# Side-chain changes in a nanobody against the methanesulfonate monooxygenase ferredoxin subunit

The target is the ferredoxin subunit of methanesulfonate monooxygenase from Alphaproteobacteria.

Target sequence: MTWKKVCDVGDVDVNSVKIFDVGGVNVLITNYGGGFRATPPVCPHMEEPLAESGIVANCVLTCSKHLWAWDLRTTDMIGETEKPLKFYETREEDGALFVNMVEELVYEFESGDEFDDDFFSQS

Starting nanobody, numbered sequentially along the chain: DVQLVESGGGLVQPGGSLRLSCAASGFTSSIYTMSWFRQAPGKEREFIGAINWQDPPTYYADSEKGRFTISRDNSKNTLYLQMNSLRPEDTAVYYCAAGVLREGYPPEVKNYWGQGTLVTVSS

Structure prediction before any mutation:
Amino acid sequence: MTWKKVCDVGDVDVNSVKIFDVGGVNVLITNYGGGFRATPPVCPHMEEPLAESGIVANCVLTCSKHLWAWDLRTTDMIGETEKPLKFYETREEDGALFVNMVEELVYEFESGDEFDDDFFSQS
Amino acid sequence: DVQLVESGGGLVQPGGSLRLSCAASGFTSSIYTMSWFRQAPGKEREFIGAINWQDPPTYYADSEKGRFTISRDNSKNTLYLQMNSLRPEDTAVYYCAAGVLREGYPPEVKNYWGQGTLVTVSS
């Protein structure tokens, strides 16, 4: 078990995301108002950096490039989302947020995903 | 269902300004986020910025540019994009998108898109 402090709970505003370096691994912290989630810093669809593309509203994290979304209350995929987020286990103690960094969580990406050009024309 | 209508596009000289509008109608009470995107000919769709529709507005604009400002008028269900210091590379079709949370178990996000408004920046 490799619990490591990530930040103080006040370091991430409600409805915000922020990246922290935890033992050489970048971790995205999301404060959704009902709690905190810790994830890899990229969207599982196409490596989109969620610190730049992530929208947090109504306890939902949305990656803005292709509008994939996850319900942060339940960790469920919602909408047209086809891949789940991976979550680090978290613990809040004495105003600090900790993650259980057993290993870096990574996604596998298919080489053909960037060829789905027609979704924008379907409105 | 939500309908989105963009307006305010047109021809503008480099260095000029435009304000785009996106009026939402239909079942607008469940809108949780609204966004601006653009797509230039031959390019992938690009995220410009978004706001959290239910909390105090959080402007999230494309990186490195202070030229664009997103705002809203909730009494008219209208999202705005103020574009200043326009450049020829800003030429694109500009699209509005609305995220709607469908209540249920599990909850679902559904995204609605407008038809777009053309902005041309040219001498």
């Amino acid at each position: 078990m490799t619990w490591k402090k990530v930040c103080d709970v006040g370091d991430v505003d409600v409805n915000s995301v922020k990246i922290f370096d935890v033992g050489g691994v970048n971790v995205l912290i999301t404060n959704y108002g009902g709690g905190f989630r810790a994830t890899p810093p990229v969207c599982p669809h196409m490596e989109e950096p969620l610190a730049e593309s992530g929208i947090v509203a109504n306890c939902v994290l949305t990656c803005s490039k292709h509008l994939w979304a996850w319900d942060l209350r339940t960790t469920d995929m919602i909408g047209e989302t086809e891949k789940p987020l991976k979550f680090y286990e978290t613990r809040e103690e004495d105003g600090a947020l900790f993650v259980n960094m057993v290993e870096e969580l990574v996604y596998e990406f298919e080489s053909g995903d960037e060829f789905d050009d027609d979704f924008f024309s379907q409105s | 269902d939500v309908q989105l209508v963009e307006s305010g596009g047109g021809l503008v000289q480099p260095g000029g300004s435009l304000r785009l509008s996106c009026a939402a109608s239909g079942f607008t009470s469940s809108i949780y986020t609204m966004s601006w995107f653009r797509q230039a000919p031959g390019k992938e769709r690009e995220f410009i910025g978004a706001i959290n529709w239910q909390d105090p507005p959080t402007y999230y604009a494309d990186s490195e540019k202070g030229r664009f400002t997103i705002s809203r008028d909730n009494s008219k269900n209208t999202l705005y994009l103020q574009m200043n210091s326009l450049r020829p590379e800003d030429t694109a079709v500009y699209y509005c998108a609305a995220g709607v949370l469908r209540e249920g178990y599990p909850p679902e996000v559904k995204n609605y898109w407008g038809q777009g408004t053309l902005v041309t920046v040219s001498s």

All structures here are computed models, and the binding outcomes drawn from them are predictions, not measurements.

## Mutant 1: Y32L

Y32L, in CDR1, is predicted to be advantageous. The binder's Tyr32 rests against target Ala57 and hydrogen-bonds to Thr62. Leucine gives up that bond but lies against target Ala57, Asn58 and Val60, suggesting that a branched aliphatic group fits this patch better than a ring. Elsewhere, binder Thr33 gains contact with target Thr62, and binder Asn111 forms a hydrogen bond to target Glu80. This mutant becomes the current lead.

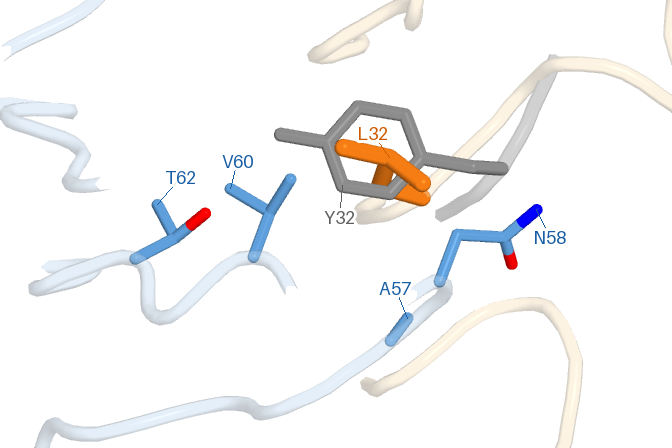
Y32L, with the old side chain in gray, the new one in orange, and target Ala57, Asn58, Val60 and Thr62 in blue. Each close-up shows one of several predicted models, with close polar atoms joined by dashes; the text follows the consensus of the predictions, so the two can differ.

## Mutant 2: S35T/A50G

The paired change S35T/A50G is expected to hurt. In CDR1, Ser35 only grazes target Leu67, and threonine adds a faint contact with Ser64. In CDR2, Ala50 brushes target Ile55 and Ser64, while glycine reaches only Ile55. Contacts also shift farther away, with binder Asn52 moving from target Ile55 to Ala57. Neither change can be blamed alone, and neither is kept.

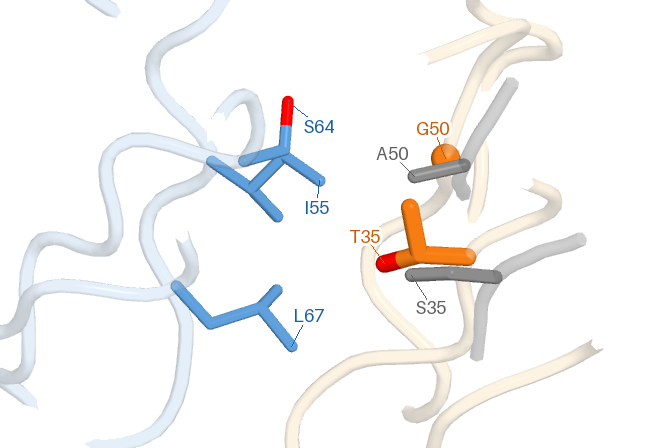
S35T/A50G beside target Ile55, Ser64 and Leu67.

## Mutant 3: T33I

For T33I, in CDR1, the predicted effect is strongly negative. In the current lead, Thr33 sits against target Ile55 and Thr62; with isoleucine, no reliable complex emerges. Added bulk or the loss of the hydroxyl could be responsible.

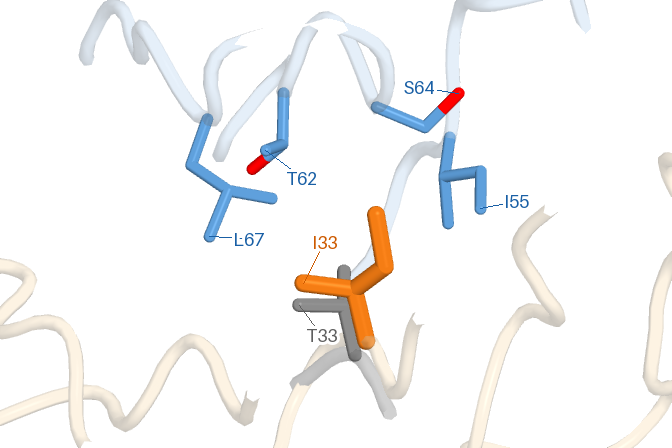
T33I among target Ile55, Thr62, Ser64 and Leu67.

## Mutant 4: I51W/N52F

I51W/N52F, in CDR2, is predicted to be very damaging. Binder Ile51 hardly reaches target Ile55, whereas Asn52 leans on it and hydrogen-bonds to the backbone of target Val56. Phenylalanine cannot make that side-chain bond, and two new rings may crowd the loop. The mutant's placement is too uncertain to check either idea.

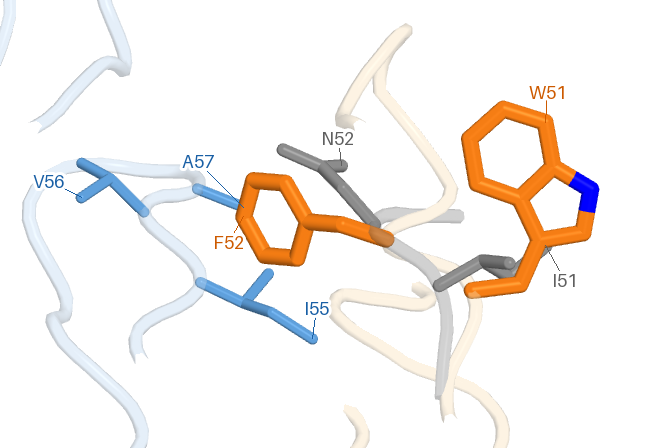
I51W/N52F laid onto the earlier design's pose, near target Ile55, Val56 and Ala57.

## Mutant 5: T58A

T58A, also in CDR2, is expected to hurt badly. Binder Thr58 has no consistent contact with the target, yet the alanine mutant lacks a dependable docked position. The contacts do not explain this result.

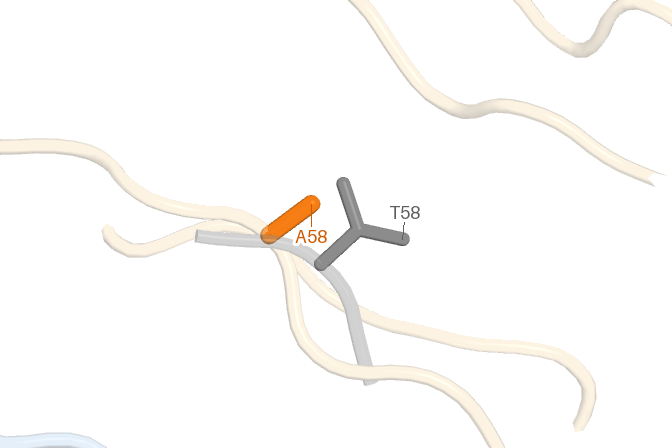
T58A, with no target residue close enough to be drawn.

## Mutant 6: Y59W

Y59W has a large negative predicted effect. Tyr59 of CDR2 makes no lasting target contact in the current lead, and the mutant cannot be placed with confidence. The larger indole may be hard to accommodate, though no lost contact accounts for the outcome.

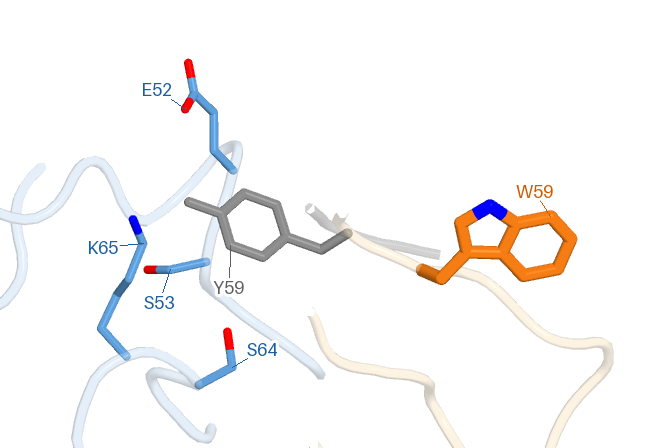
Y59W near target Glu52, Ser53, Ser64 and Lys65.

## Mutant 7: T33V

T33V is predicted to be severely damaging. Valine is nearly the same shape as the threonine that meets target Ile55 and Thr62, but it too leaves the complex unresolved. Read with T33I, this suggests that the hydroxyl matters more than size, although no hydrogen bond from it to the target is seen.

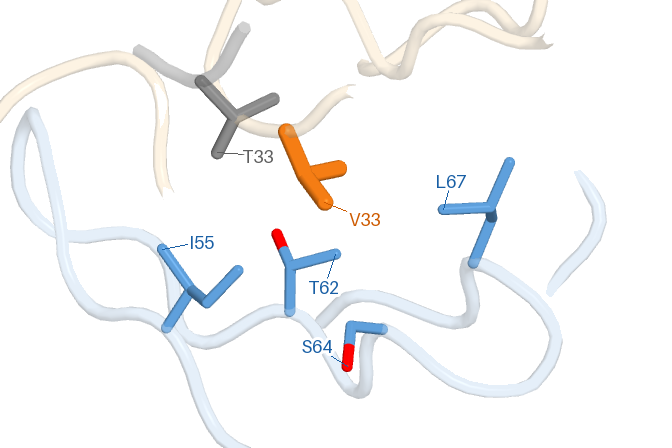
T33V among target Ile55, Thr62, Ser64 and Leu67.

## Mutant 8: L101T

In CDR3, L101T is expected to hurt greatly. Leu101 lies against Asn58 in a target loop, and the threonine mutant has no convincing bound arrangement. A shorter, more polar side chain may cover that loop poorly or alter the shape of CDR3.

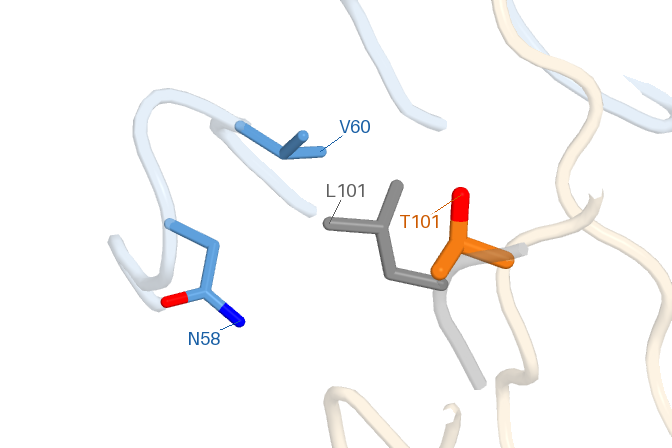
L101T beside target Asn58 and Val60.

## Mutant 9: P107L

The predicted effect of P107L, in CDR3, is strongly negative. Proline skims target Asp71, Arg73 and Ile78, and leucine adds only a glancing contact with Val60. Some packing is gained elsewhere, but binder Asn111 loses its hydrogen bond to target Glu80. Since proline restricts the backbone, its value may lie in holding the loop in shape.

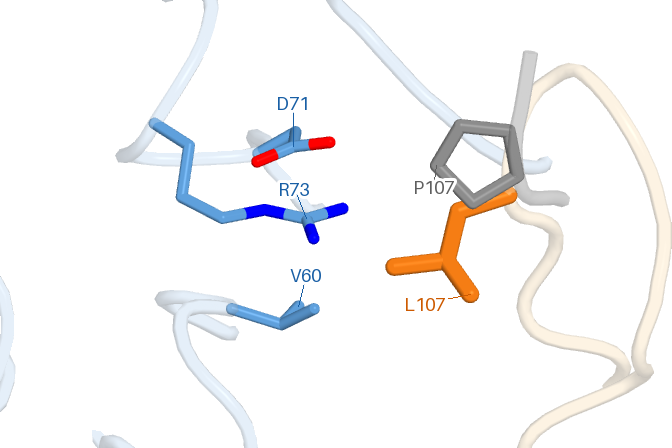
P107L near target Val60, Asp71 and Arg73.

## Mutant 10: N52R

N52R is predicted to be highly damaging. The change removes the compact amide that sits on target Ile55 and bonds to the Val56 backbone, and no trustworthy complex results. Arginine can donate hydrogen bonds too, but it is probably too long to do so this close to the target strand.

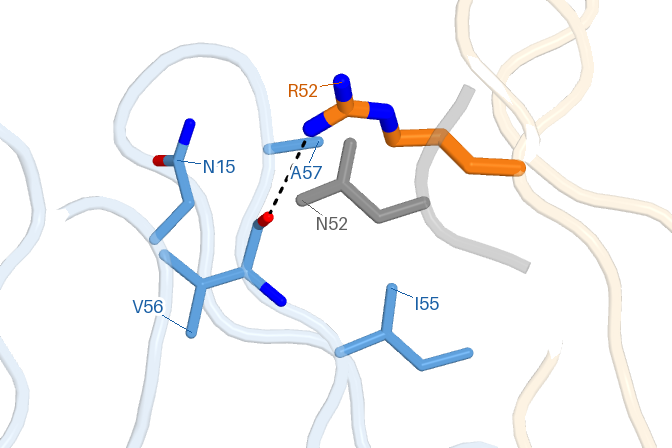
N52R with target Asn15, Ile55, Val56 and Ala57.

## Mutant 11: T33V/L101I

Together, T33V/L101I are expected to hurt severely. The original residues meet target Ile55 and Thr62 from CDR1 and target Asn58 from CDR3, while the mutant's contacts cannot be assigned. T33V is already very damaging alone, and L101I does not rescue it.

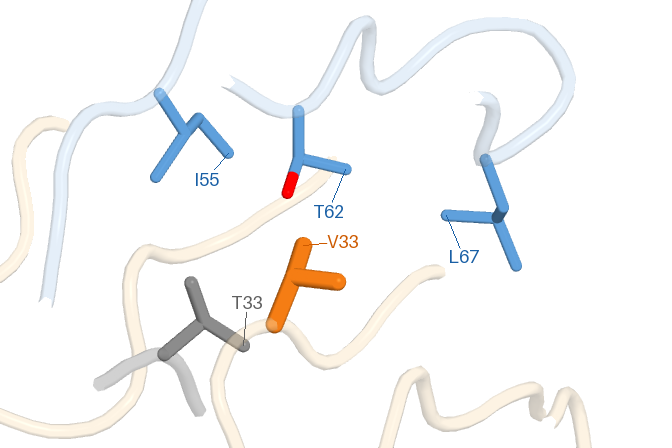
The T33V change of this pair, beside target Ile55, Thr62 and Leu67.

## Mutant 12: V109T

V109T, in CDR3, carries a strongly negative predicted effect. Val109 makes a hydrophobic contact with target Ile78, and with threonine the nanobody finds no well-defined position. Swapping a methyl for a hydroxyl preserves shape, so the likely cost is a polar group against a nonpolar surface.

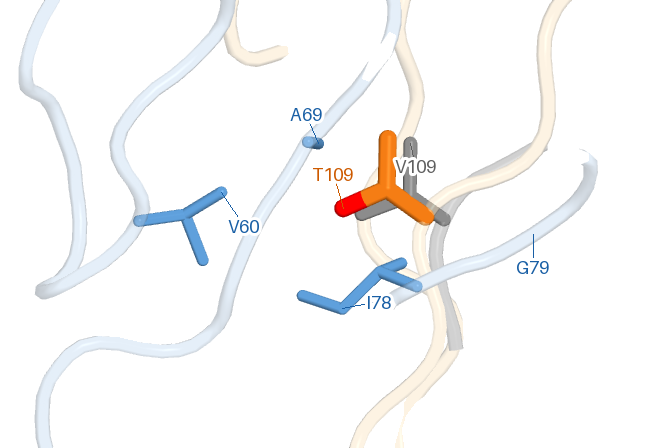
V109T near target Val60, Ala69, Ile78 and Gly79.

## Mutant 13: A97V/L101I

The CDR3 pair A97V/L101I is predicted to be damaging. Binder position 97 only brushes target Leu67 with either side chain, while position 101 trades firm contact with target Asn58 for a light touch on Val60. The binder also loses Thr33's contact with target Thr62 and Asn111's bond to target Glu80. These losses may explain the result, but neither change is isolated. The current lead still carries only Y32L.

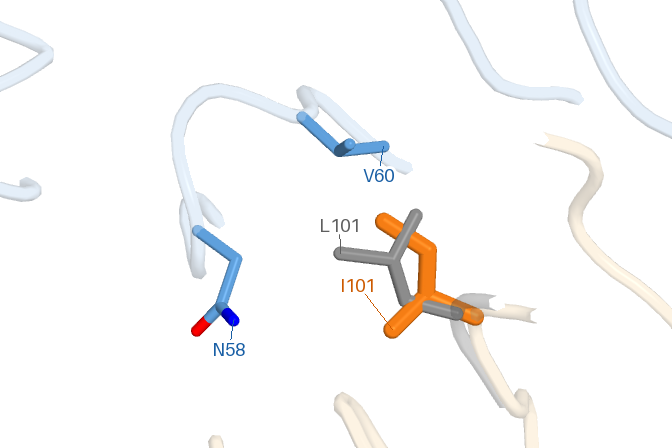
The L101I change of this pair, beside target Asn58 and Val60.

## Mutant 14: L32H

L32H is expected to hurt considerably. Binder Leu32 spans target Ala57, Asn58 and Val60, whereas histidine yields no credible bound model. As with tyrosine, a ring bearing polar atoms seems less suited to this largely nonpolar patch.

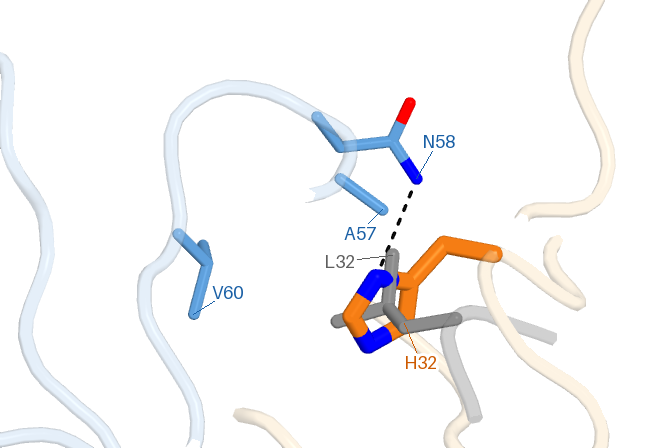
L32H beside target Ala57, Asn58 and Val60.

## Mutant 15: Q54I/P56G

Q54I/P56G, in CDR2, is expected to help. Gln54 hydrogen-bonds to target Asn58, and isoleucine replaces that bond with packing against both Ala57 and Asn58. Binder position 56 has no persistent target contact before or after, though glycine may let the loop settle differently.

Binder Phe37 gains contact with target Lys65, and binder Tyr59 with target Ile55. Meanwhile, binder Thr33 and Leu101 lose their packing on target Thr62 and Asn58, respectively. Either change could supply the benefit, and both join Y32L in the current lead.

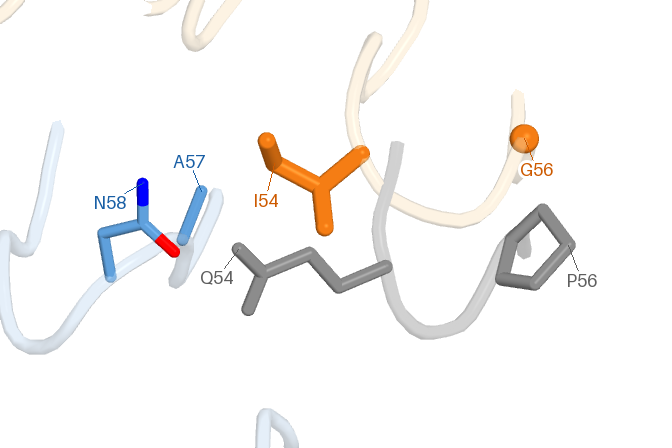
Q54I/P56G near target Ala57 and Asn58.

## Mutant 16: L32H

Made on the current lead, L32H is again predicted to be very damaging. Leucine still covers target Ala57, Asn58 and Val60, and histidine again leaves the docking uncertain. The preference for leucine thus holds with either version of CDR2.

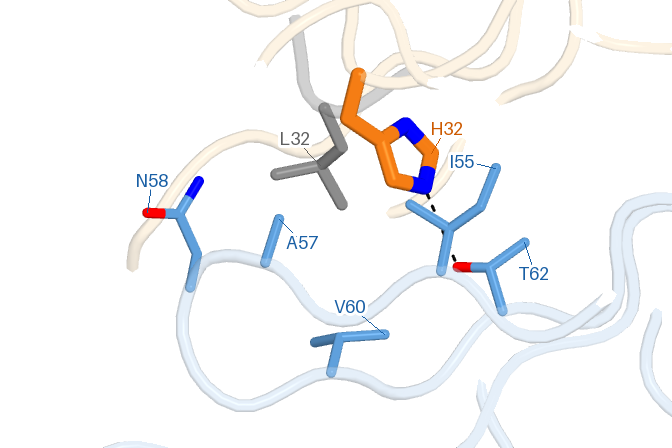
L32H with target Ile55, Ala57, Asn58, Val60 and Thr62.

## The design overall and what the target wants

The best design of the series is Y32L/Q54I/P56G. It is predicted to bind far better than the start, with moderate confidence in its modeled interface.

Final sequence: DVQLVESGGGLVQPGGSLRLSCAASGFTSSILTMSWFRQAPGKEREFIGAINWIDGPTYYADSEKGRFTISRDNSKNTLYLQMNSLRPEDTAVYYCAAGVLREGYPPEVKNYWGQGTLVTVSS

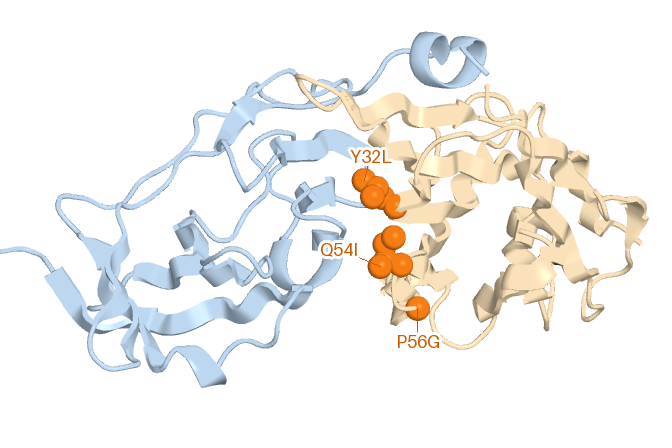
The whole final complex, with the target in pale blue, the binder in pale orange, and side chains that differ from the start as orange spheres.

The predictions favor aliphatic side chains around target Ala57, Asn58 and Val60: leucine at binder position 32 and, in company with Gly56, isoleucine at 54. Beside target Ile55 they favor small polar binder residues, Thr33 and Asn52, the latter bonding to the target backbone. In CDR3 they favor keeping Leu101, along with Pro107 and a nonpolar Val109 against target Ile78.

The binder's framework aromatics Phe37, Phe47 and Trp113 together cover target Ser64, Lys65 and Leu67, and its Asn111 meets target Leu67 and Glu80. Binder Asp62 lies near the like-charged target Glu52, a possible liability. None of these binder positions is varied here, so their preferences remain open.

The predictions disfavor polar rings at binder position 32, purely hydrophobic replacements at 33, bulky residues at 52 and a hydroxyl at 109. They also favor keeping binder Thr58 and Tyr59, a reminder that a residue with little direct contact is not necessarily free to change.